The starting design is a 125-residue nanobody modeled against a DUF3168 domain-containing protein, of which the sequence shown may be a single domain.

Target: MKKTDFVNALSELDIPINEGQSSVNNASKYPRIVFWEIAWDDKLASDDVYITIETIQVSFFSRKPRHDKLLELRDIMRKLGLHPTIYHEYVEEKNKDRNYYHSYFTVELEVDNDE

Starting design: EVQLVESGGGVVQPGGSLRLSCAASGFTSTLQTSYWYRQAAGIERELIAAIYSTGDITYVDSVKGRFTISRDNSENTMYLQMNSLRAEDTGLYYCARRHVIKDRSTGDIEPIISWGQGTLVTVSS

The two are predicted to dock like this:
């Protein structure tokens, strides 16, 4: 699956989405998504043309477990033919009233070499 | 530059059929959420059909069962098959495509919509 197609599909959730890290304005919004590449893998195709496979972490942040937008995200993944294992953690921040849930998974996506 | 070009509009009798096409160019993806809108004289543009990047399809109630949206993956072209046409279906039909850009000042992933020029459908006896 192409990375650009995946990002377009994520955008259907109509929640804040950032690549790399949340912007200043988005960092306090719940729910939100941040995604970033965690690995590159160049594969030889044919005629010395390489296809880059990026492993992308998708992180979903929310104030409650089983958030409706998390369930929608899972449904989008299934409709794309993706069935990632989704991990969940509760994050307590001492000295701050900003406890949250972090749900995350990885996907492998194709990136064109001309990009 | 991204571009959407509608075709297939024309004059047809009530109960007739038309097939609209929306040819896309300059987009980096073929699976983007796409729409058909229509605009009758004196009325705001209304969404009538959508095909989402996931493949899900929705219709407004007034066209459900009569119109069919589809997409040709290899030709970057979307279609609207319109059957059992009625006088109230007369209007300008637009295709639109939702795509994303990265806002350079904030780093946010932002959806934007690009539009075609429109194709006229007239249903009259």
């Amino acid at each position: 699956m192409k990375k650009t197609d995946f990002v377009n599909a994520l955008s259907e959730l109509d929640i804040p989405i950032n690549e790399g890290q949340s912007s200043v304005n988005n960092a306090s919004k719940y729910p939100r998504i941040v995604f970033w590449e965690i690995a590159w893998d160049d594969k030889l195709a044919s005629d010395d043309v390489y296809i880059t496979i990026e492993t992308i972490q998708v992180s979903f942040f929310s104030r409650k477990p089983r958030h409706d937008k998390l369930l929608e995200l899972r449904d989008i993944m299934r409709k794309l033919g993706l069935h990632p294992t989704i991990y969940h953690e509760y994050v307590e921040e001492k000295n701050k009233d900003r406890n949250y849930y972090h749900s995350y998974f990885t996907v492998e996506l194709e990136v064109d070499n001309d990009e | 530059e991204v571009q959407l070009v509608e075709s297939g509009g024309g004059v047809v009798q009530p109960g007739g059929s038309l097939r609209l096409s929306c040819a896309a160019s300059g987009f980096t993806s073929t699976l983007q959420t796409s729409y058909w809108y229509r605009q009758a004289a004196g009325i705001e543009r209304e969404l009538i059909a959508a095909i989402y990047s996931t493949g899900d399809i929705t219709y407004v109630d007034s066209v459900k069962g009569r119109f069919t949206i589809s997409r040709d993956n290899s030709e970057n072209t979307m279609y609207l098959q319109m059957n059992s046409l009625r006088a109230e279906d007369t209007g300008l039909y637009y295709c639109a495509r939702r795509h994303v850009i990265k806002d350079r000042s904030t780093g946010d992933i932002e959806p934007i919509i690009s539009w075609g020029q429109g194709t006229l459908v007239t249903v009259s006896s």

Numbering is sequential along each chain rather than by an antibody scheme, and residues belong to the binder unless marked as the target's. CDR1 lies along the helix bearing target D5 and E12, and CDR2 rests against target K79. CDR3 runs from target N8, S11 and D14 to a strand, where I109 pairs its backbone with target I17. All structures and effects on binding are computed estimates, untested by experiment.

The first variant combines T30→S and L31→M in CDR1, where T30 grazes target D5 and L31 packs against it. It is predicted to bind about as tightly as the start, which remains the working design. S30 makes no steady contact, while M31 keeps the packing, suggesting that either hydrophobic side chain can serve.

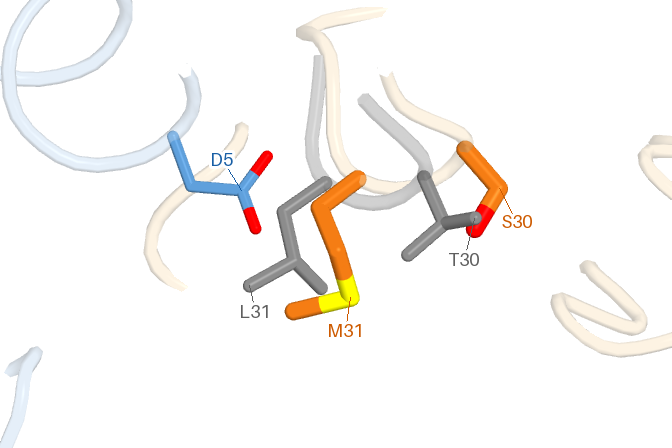
T30→S and L31→M beside target D5, with old side chains gray, new ones orange and target residues blue. Here and below, any dashes link polar atoms that lie close in one sampled model; only those that persist from model to model count as bonds in the text.

D108→E and E110→T alter CDR3, where D108 hydrogen-bonds to target N18, S23 and N26 and E110 has no steady partner. Predicted recognition of the target is better, and both edits enter the working design. E108 bonds to and lies against target S23. K102 gains packing on target E19 and I109 on target V7, while G107 loses its backbone bond to target N18. The longer glutamate may let the loop settle differently, though neither edit is tested alone.

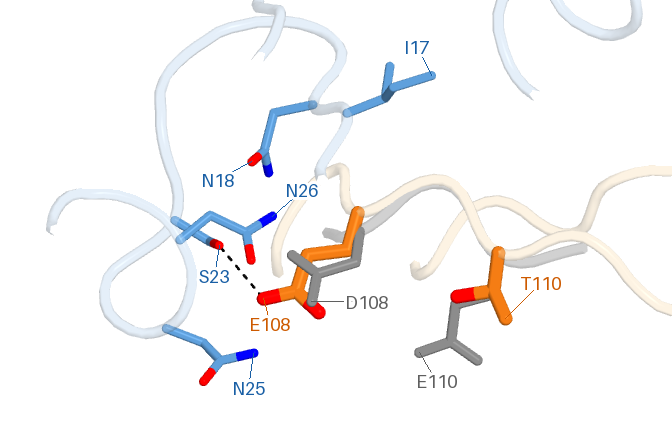
D108→E and E110→T with target I17, N18, S23, N25 and N26.

I109→Y replaces a residue that packs against target V7, I17 and F35. In short, the prediction is no change, and I109 stays. Tyrosine keeps that packing and the backbone pairing and adds a hydrogen bond to target E19, amid gains and a loss in polar contacts elsewhere. This hydrophobic patch appears to accept a ring without rewarding it.

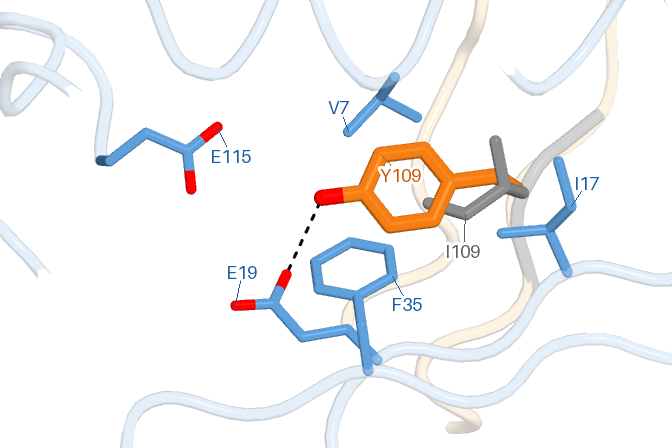
I109→Y with target V7, I17, E19 and F35.

S53→A removes a CDR2 hydroxyl bonded to target E12, and G107→Y enlarges a CDR3 residue whose backbone pairs with target E19. The variant is predicted to bind far less tightly than the working design. No reliable binding arrangement emerges, so contacts cannot explain the result. The loop may tolerate a ring poorly in place of glycine, but either edit could be responsible.

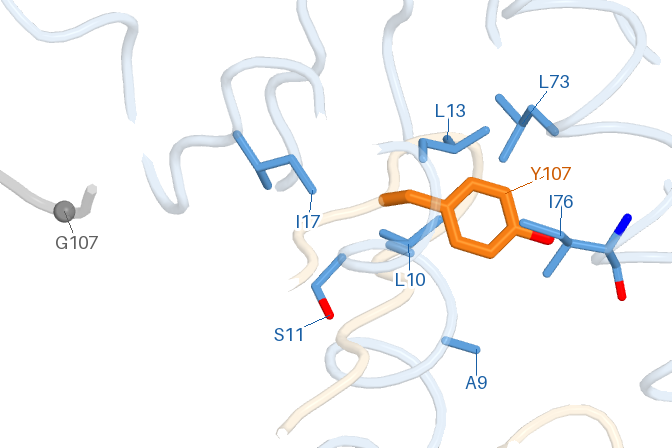
G107→Y laid onto the earlier design's pose, with target residues including A9, S11, I17 and I76.

V100→L and P111→E both fall in CDR3. V100 packs against target N8 and bonds to it through the backbone, while P111 brushes target S11. Modeled recognition is far poorer, and the binder's placement is uncertain. A bulkier side chain or the loss of proline's rigidity could disturb the loop.

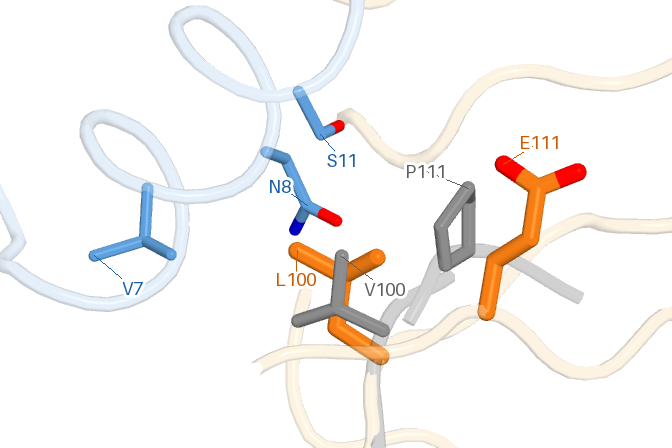
V100→L and P111→E with target V7, N8 and S11.

Y52→E is paired with R98→T. Y52 in CDR2 only grazes target E12, whereas R98 in CDR3 hydrogen-bonds to target S11, packs against target S11 and E12, and forms a salt bridge with target D14. Much worse binding is expected. There is no dependable pose to inspect, but removing a positive charge and adding a negative one near two target carboxylates is plausibly unfavorable.

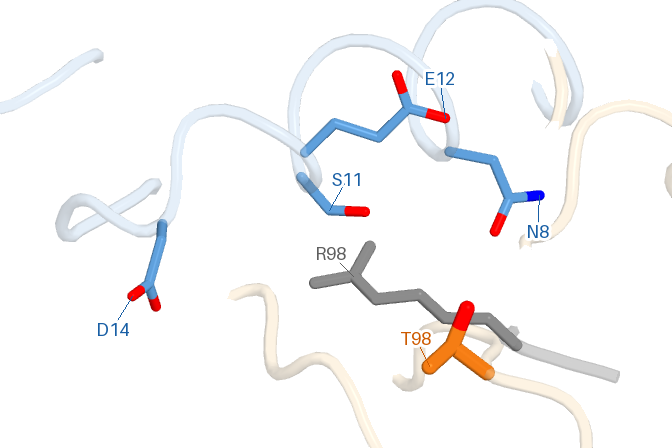
R98→T with target N8, S11, E12 and D14.

R98→K changes the same arginine, alongside T28→V at a CDR1 residue in slight contact with target T4. The variant is predicted to bind about as tightly as the working design and is not kept. V28 has no steady contact, and K98 trades the arginine's contacts for a salt bridge with target E12. Retaining the positive charge may be enough here.

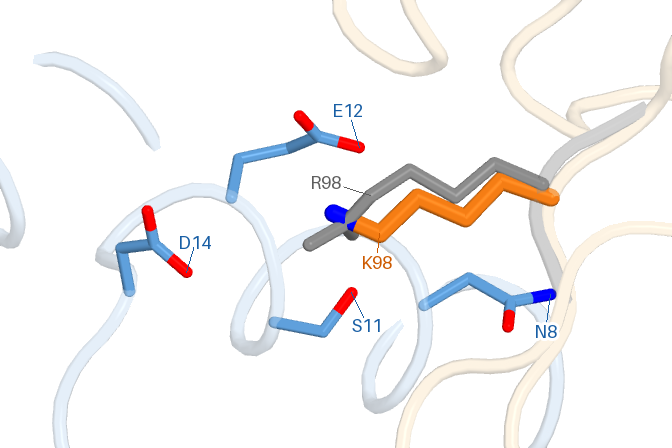
R98→K with target N8, S11, E12 and D14.

D56→Y replaces the CDR2 aspartate that packs and forms a salt bridge with target K79, and G107→N replaces the glycine paired with target E19. Predicted recognition is poorer. N107 keeps the pairing and adds a backbone bond to target N18, but Y56 has no steady contact, making the lost charge pair the likelier cause.

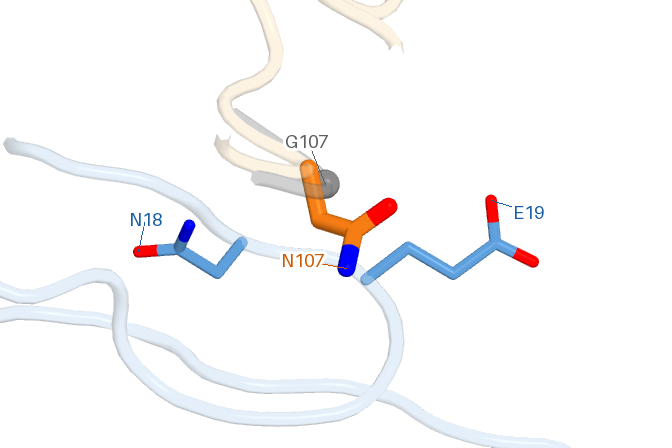
G107→N with target N18 and E19.

S53→V puts a branched hydrophobic residue in place of the serine bonded to target E12. The prediction is better binding, and V53 joins the working design. It packs against target N8 and A9. In CDR1, T30 gains backbone and side-chain bonds to target D5, and S29 shifts its bond from target D5 to target N8. Valine seems to fit the helix more snugly, helping CDR1 to seat.

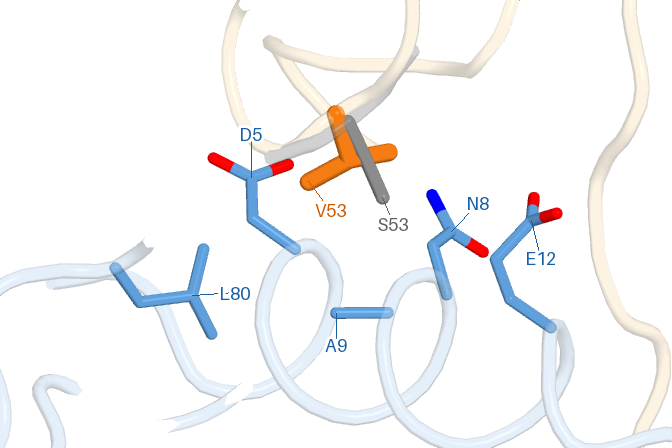
S53→V with target D5, N8, A9, E12 and L80.

T28→R alters a residue now skimming target T4, D112 and D114, while I109→V shortens the side chain on the hydrophobic patch. Predicted binding is about as tight as that of the working design, which stands. R28 remains peripheral. V109 no longer reaches target V7 but keeps its contacts with target I17 and F35, which apparently suffice.

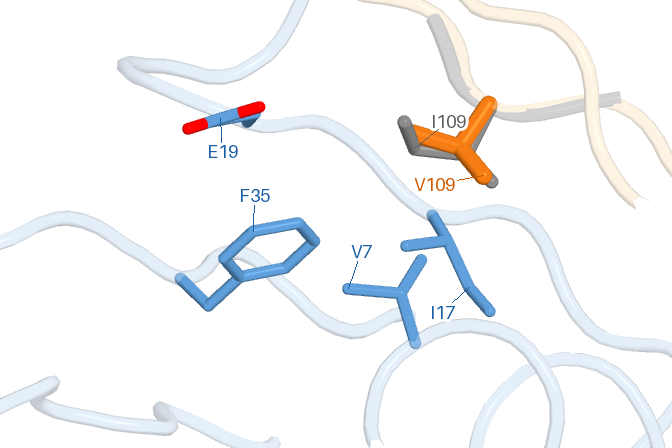
I109→V with target V7, I17, E19 and F35.

R98→Q and T106→V come next. R98 bonds to the backbone of target S11 and pairs with target D14, and the backbone of T106 in CDR3 bonds to target N18. Modeled recognition is poorer. V106 keeps its bond and leans on target S23, but Q98 only grazes target S11, and I109 loses target V7. The missing charge is a plausible cause, though V106 may contribute.

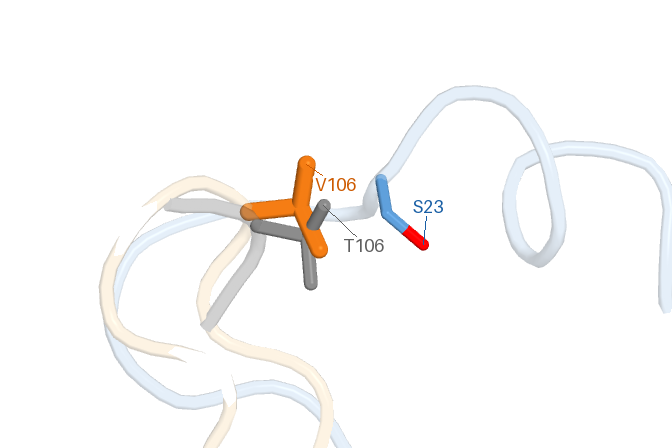
T106→V beside target S23.

T30→R and T106→H replace the threonines bonded to target D5 and N18, respectively. Worse binding is expected. Both backbone bonds survive, but position 30 loses its side-chain bond to target D5. Despite its complementary charge, arginine seems not to substitute for that hydroxyl, although its effect is not separated from that of H106.

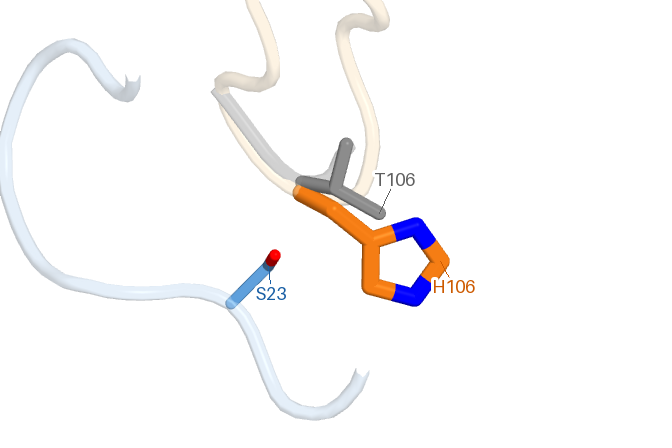
T106→H beside target S23.

L31→D changes a residue that packs against target D5 and bonds through its backbone to target D5 and N8, while Y52→W enlarges the ring near target E12. The variant is predicted to bind less tightly than the working design. W52 still makes little contact. D31 sits close to the like charge of target D5, and S29 and T30 lose some contacts, so repulsion may outweigh the gains elsewhere.

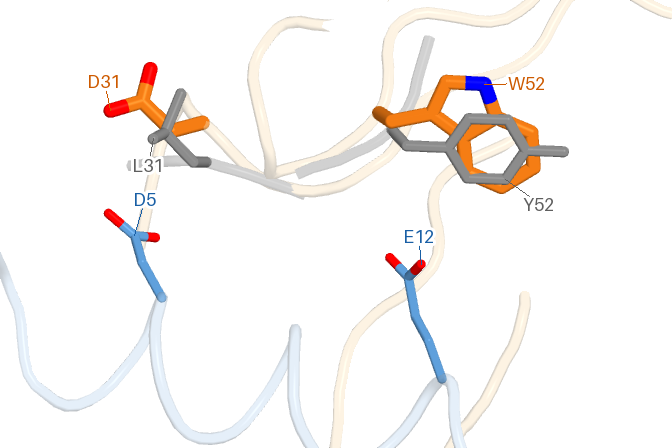
L31→D and Y52→W with target D5 and E12.

T30→V swaps the hydroxyl bonded to target D5 for a methyl, and Y52→N removes the ring grazing target E12. Predicted recognition is poorer. V30 keeps only its backbone bond, N52 has no steady contact, and D56 loses its packing against target K79. This fits a role for the hydroxyl, though Y52 may also help position CDR2.

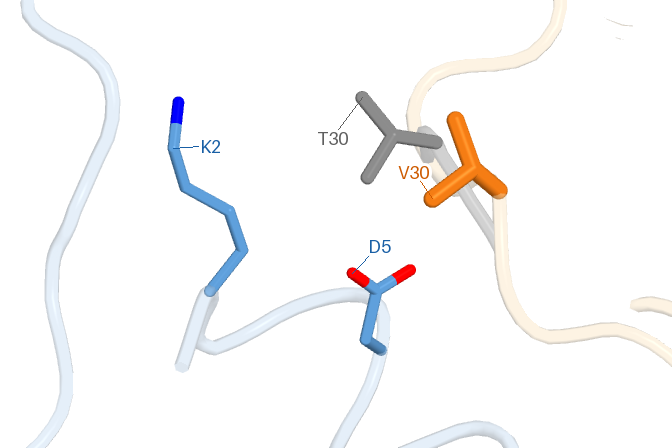
T30→V with target K2 and D5.

T106→G strips the side chain from a residue that holds target N18 through its backbone. In brief, the prediction is worse binding. The bond persists, so contacts do not explain the loss; glycine may leave the loop too flexible.

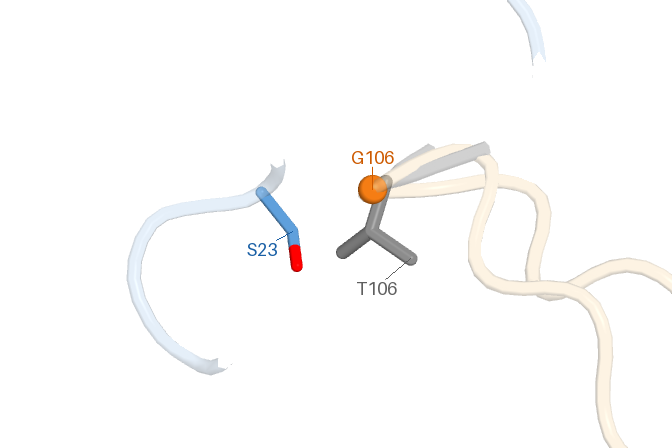
T106→G beside target S23.

D56→E lengthens the partner of target K79, and T106→Y adds a ring to the residue bonded to target N18. The variant is predicted to bind less tightly than the working design. E56 keeps the salt bridge but loses the packing, while Y106 keeps its bond and rests on target S23. Charge alone may not suffice at position 56, or the loop may prefer threonine at 106.

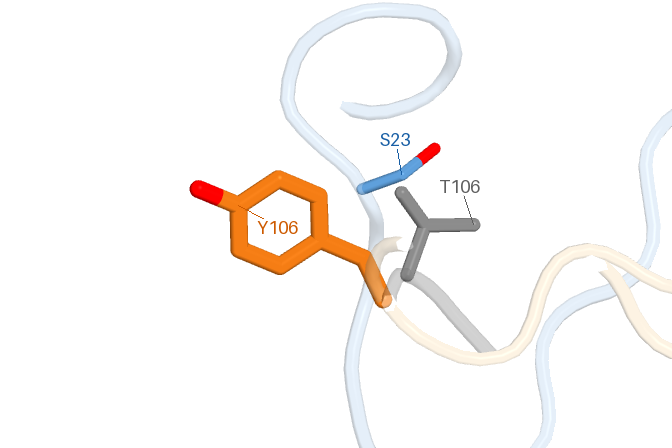
T106→Y beside target S23.

D56→W, made alone, replaces the aspartate at target K79 with a large neutral ring system. Modeled recognition is poorer. W56 makes no steady contact, which supports the value of a short acidic side chain facing this lysine.

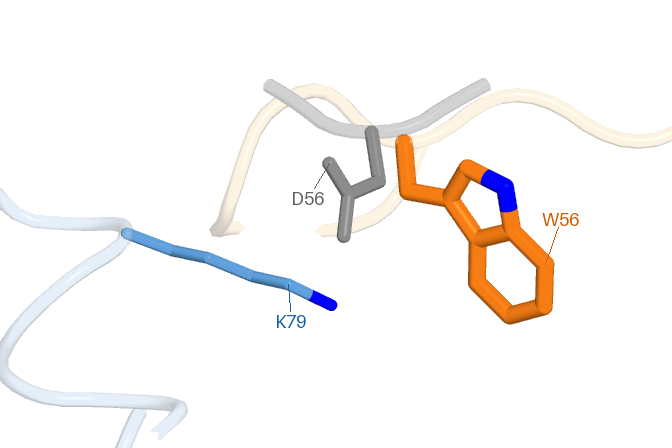
D56→W beside target K79.

Q32→N shortens a CDR1 residue that brushes target N8, and R98→K replaces the arginine engaging target S11 and D14. Better binding is expected, and both edits are kept. K98 forms salt bridges with both target E12 and D14, T28 gains a backbone bond to target T4, and N32 remains marginal. Bridging both acids is a plausible reason, but lysine brought no gain with T28→V in an earlier working design, so N32 or V53 may matter too.

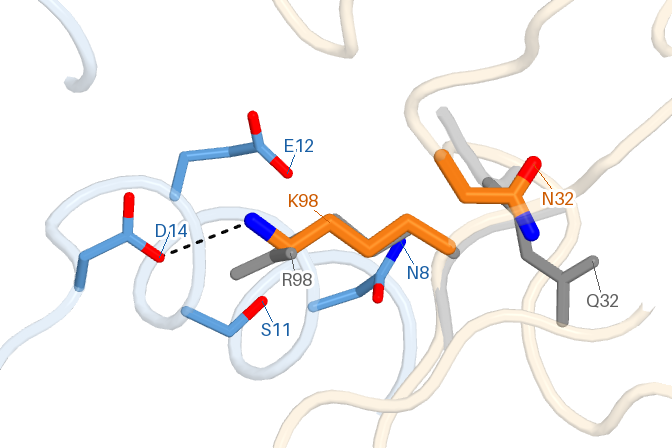
R98→K and Q32→N with target N8, S11, E12 and D14.

This last variant is the best of the series and is predicted to bind far better than the start. It carries Q32→N, S53→V, R98→K, D108→E and E110→T, and its interface is modeled with confidence.

Final design: EVQLVESGGGVVQPGGSLRLSCAASGFTSTLNTSYWYRQAAGIERELIAAIYVTGDITYVDSVKGRFTISRDNSENTMYLQMNSLRAEDTGLYYCARKHVIKDRSTGEITPIISWGQGTLVTVSS

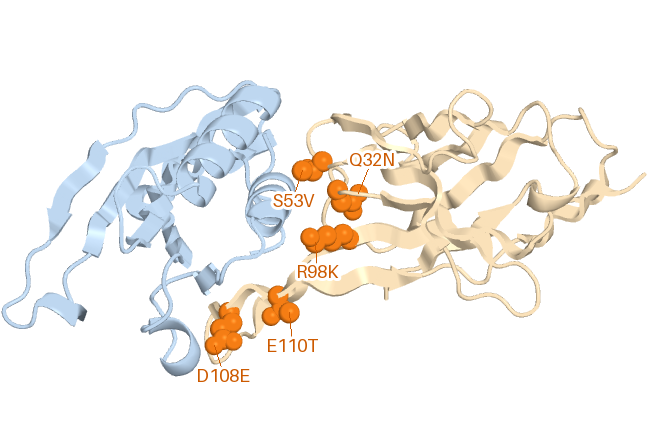
The final complex, with the target pale blue, the binder pale orange and side chains that differ from the start as orange spheres.

The predictions favor a binder that holds both the target's first helix and the strand after it. Along the helix, they favor a hydroxyl at 30 and a hydrophobic residue at 31 against target D5, and a compact branched side chain at 53 against target A9. They also favor matched charges, with a positive residue at 98 for target E12 and D14 and aspartate at 56 for target K79.

The strand, target I17 to E19, is held by backbone bonds from positions 106, 107 and 109, with K102 pairing with target E19 and E108 reaching target S23. Threonine is preferred at 106, while the hydrophobic position 109 accepts isoleucine, valine or tyrosine. The predictions argue against an acid at 31, a neutral residue at 98, an aromatic at 56 and glycine at 106. Replacing Y52, V100, G107 or P111 also warrants caution, although the evidence there, as at 31 and 98, comes only from paired edits.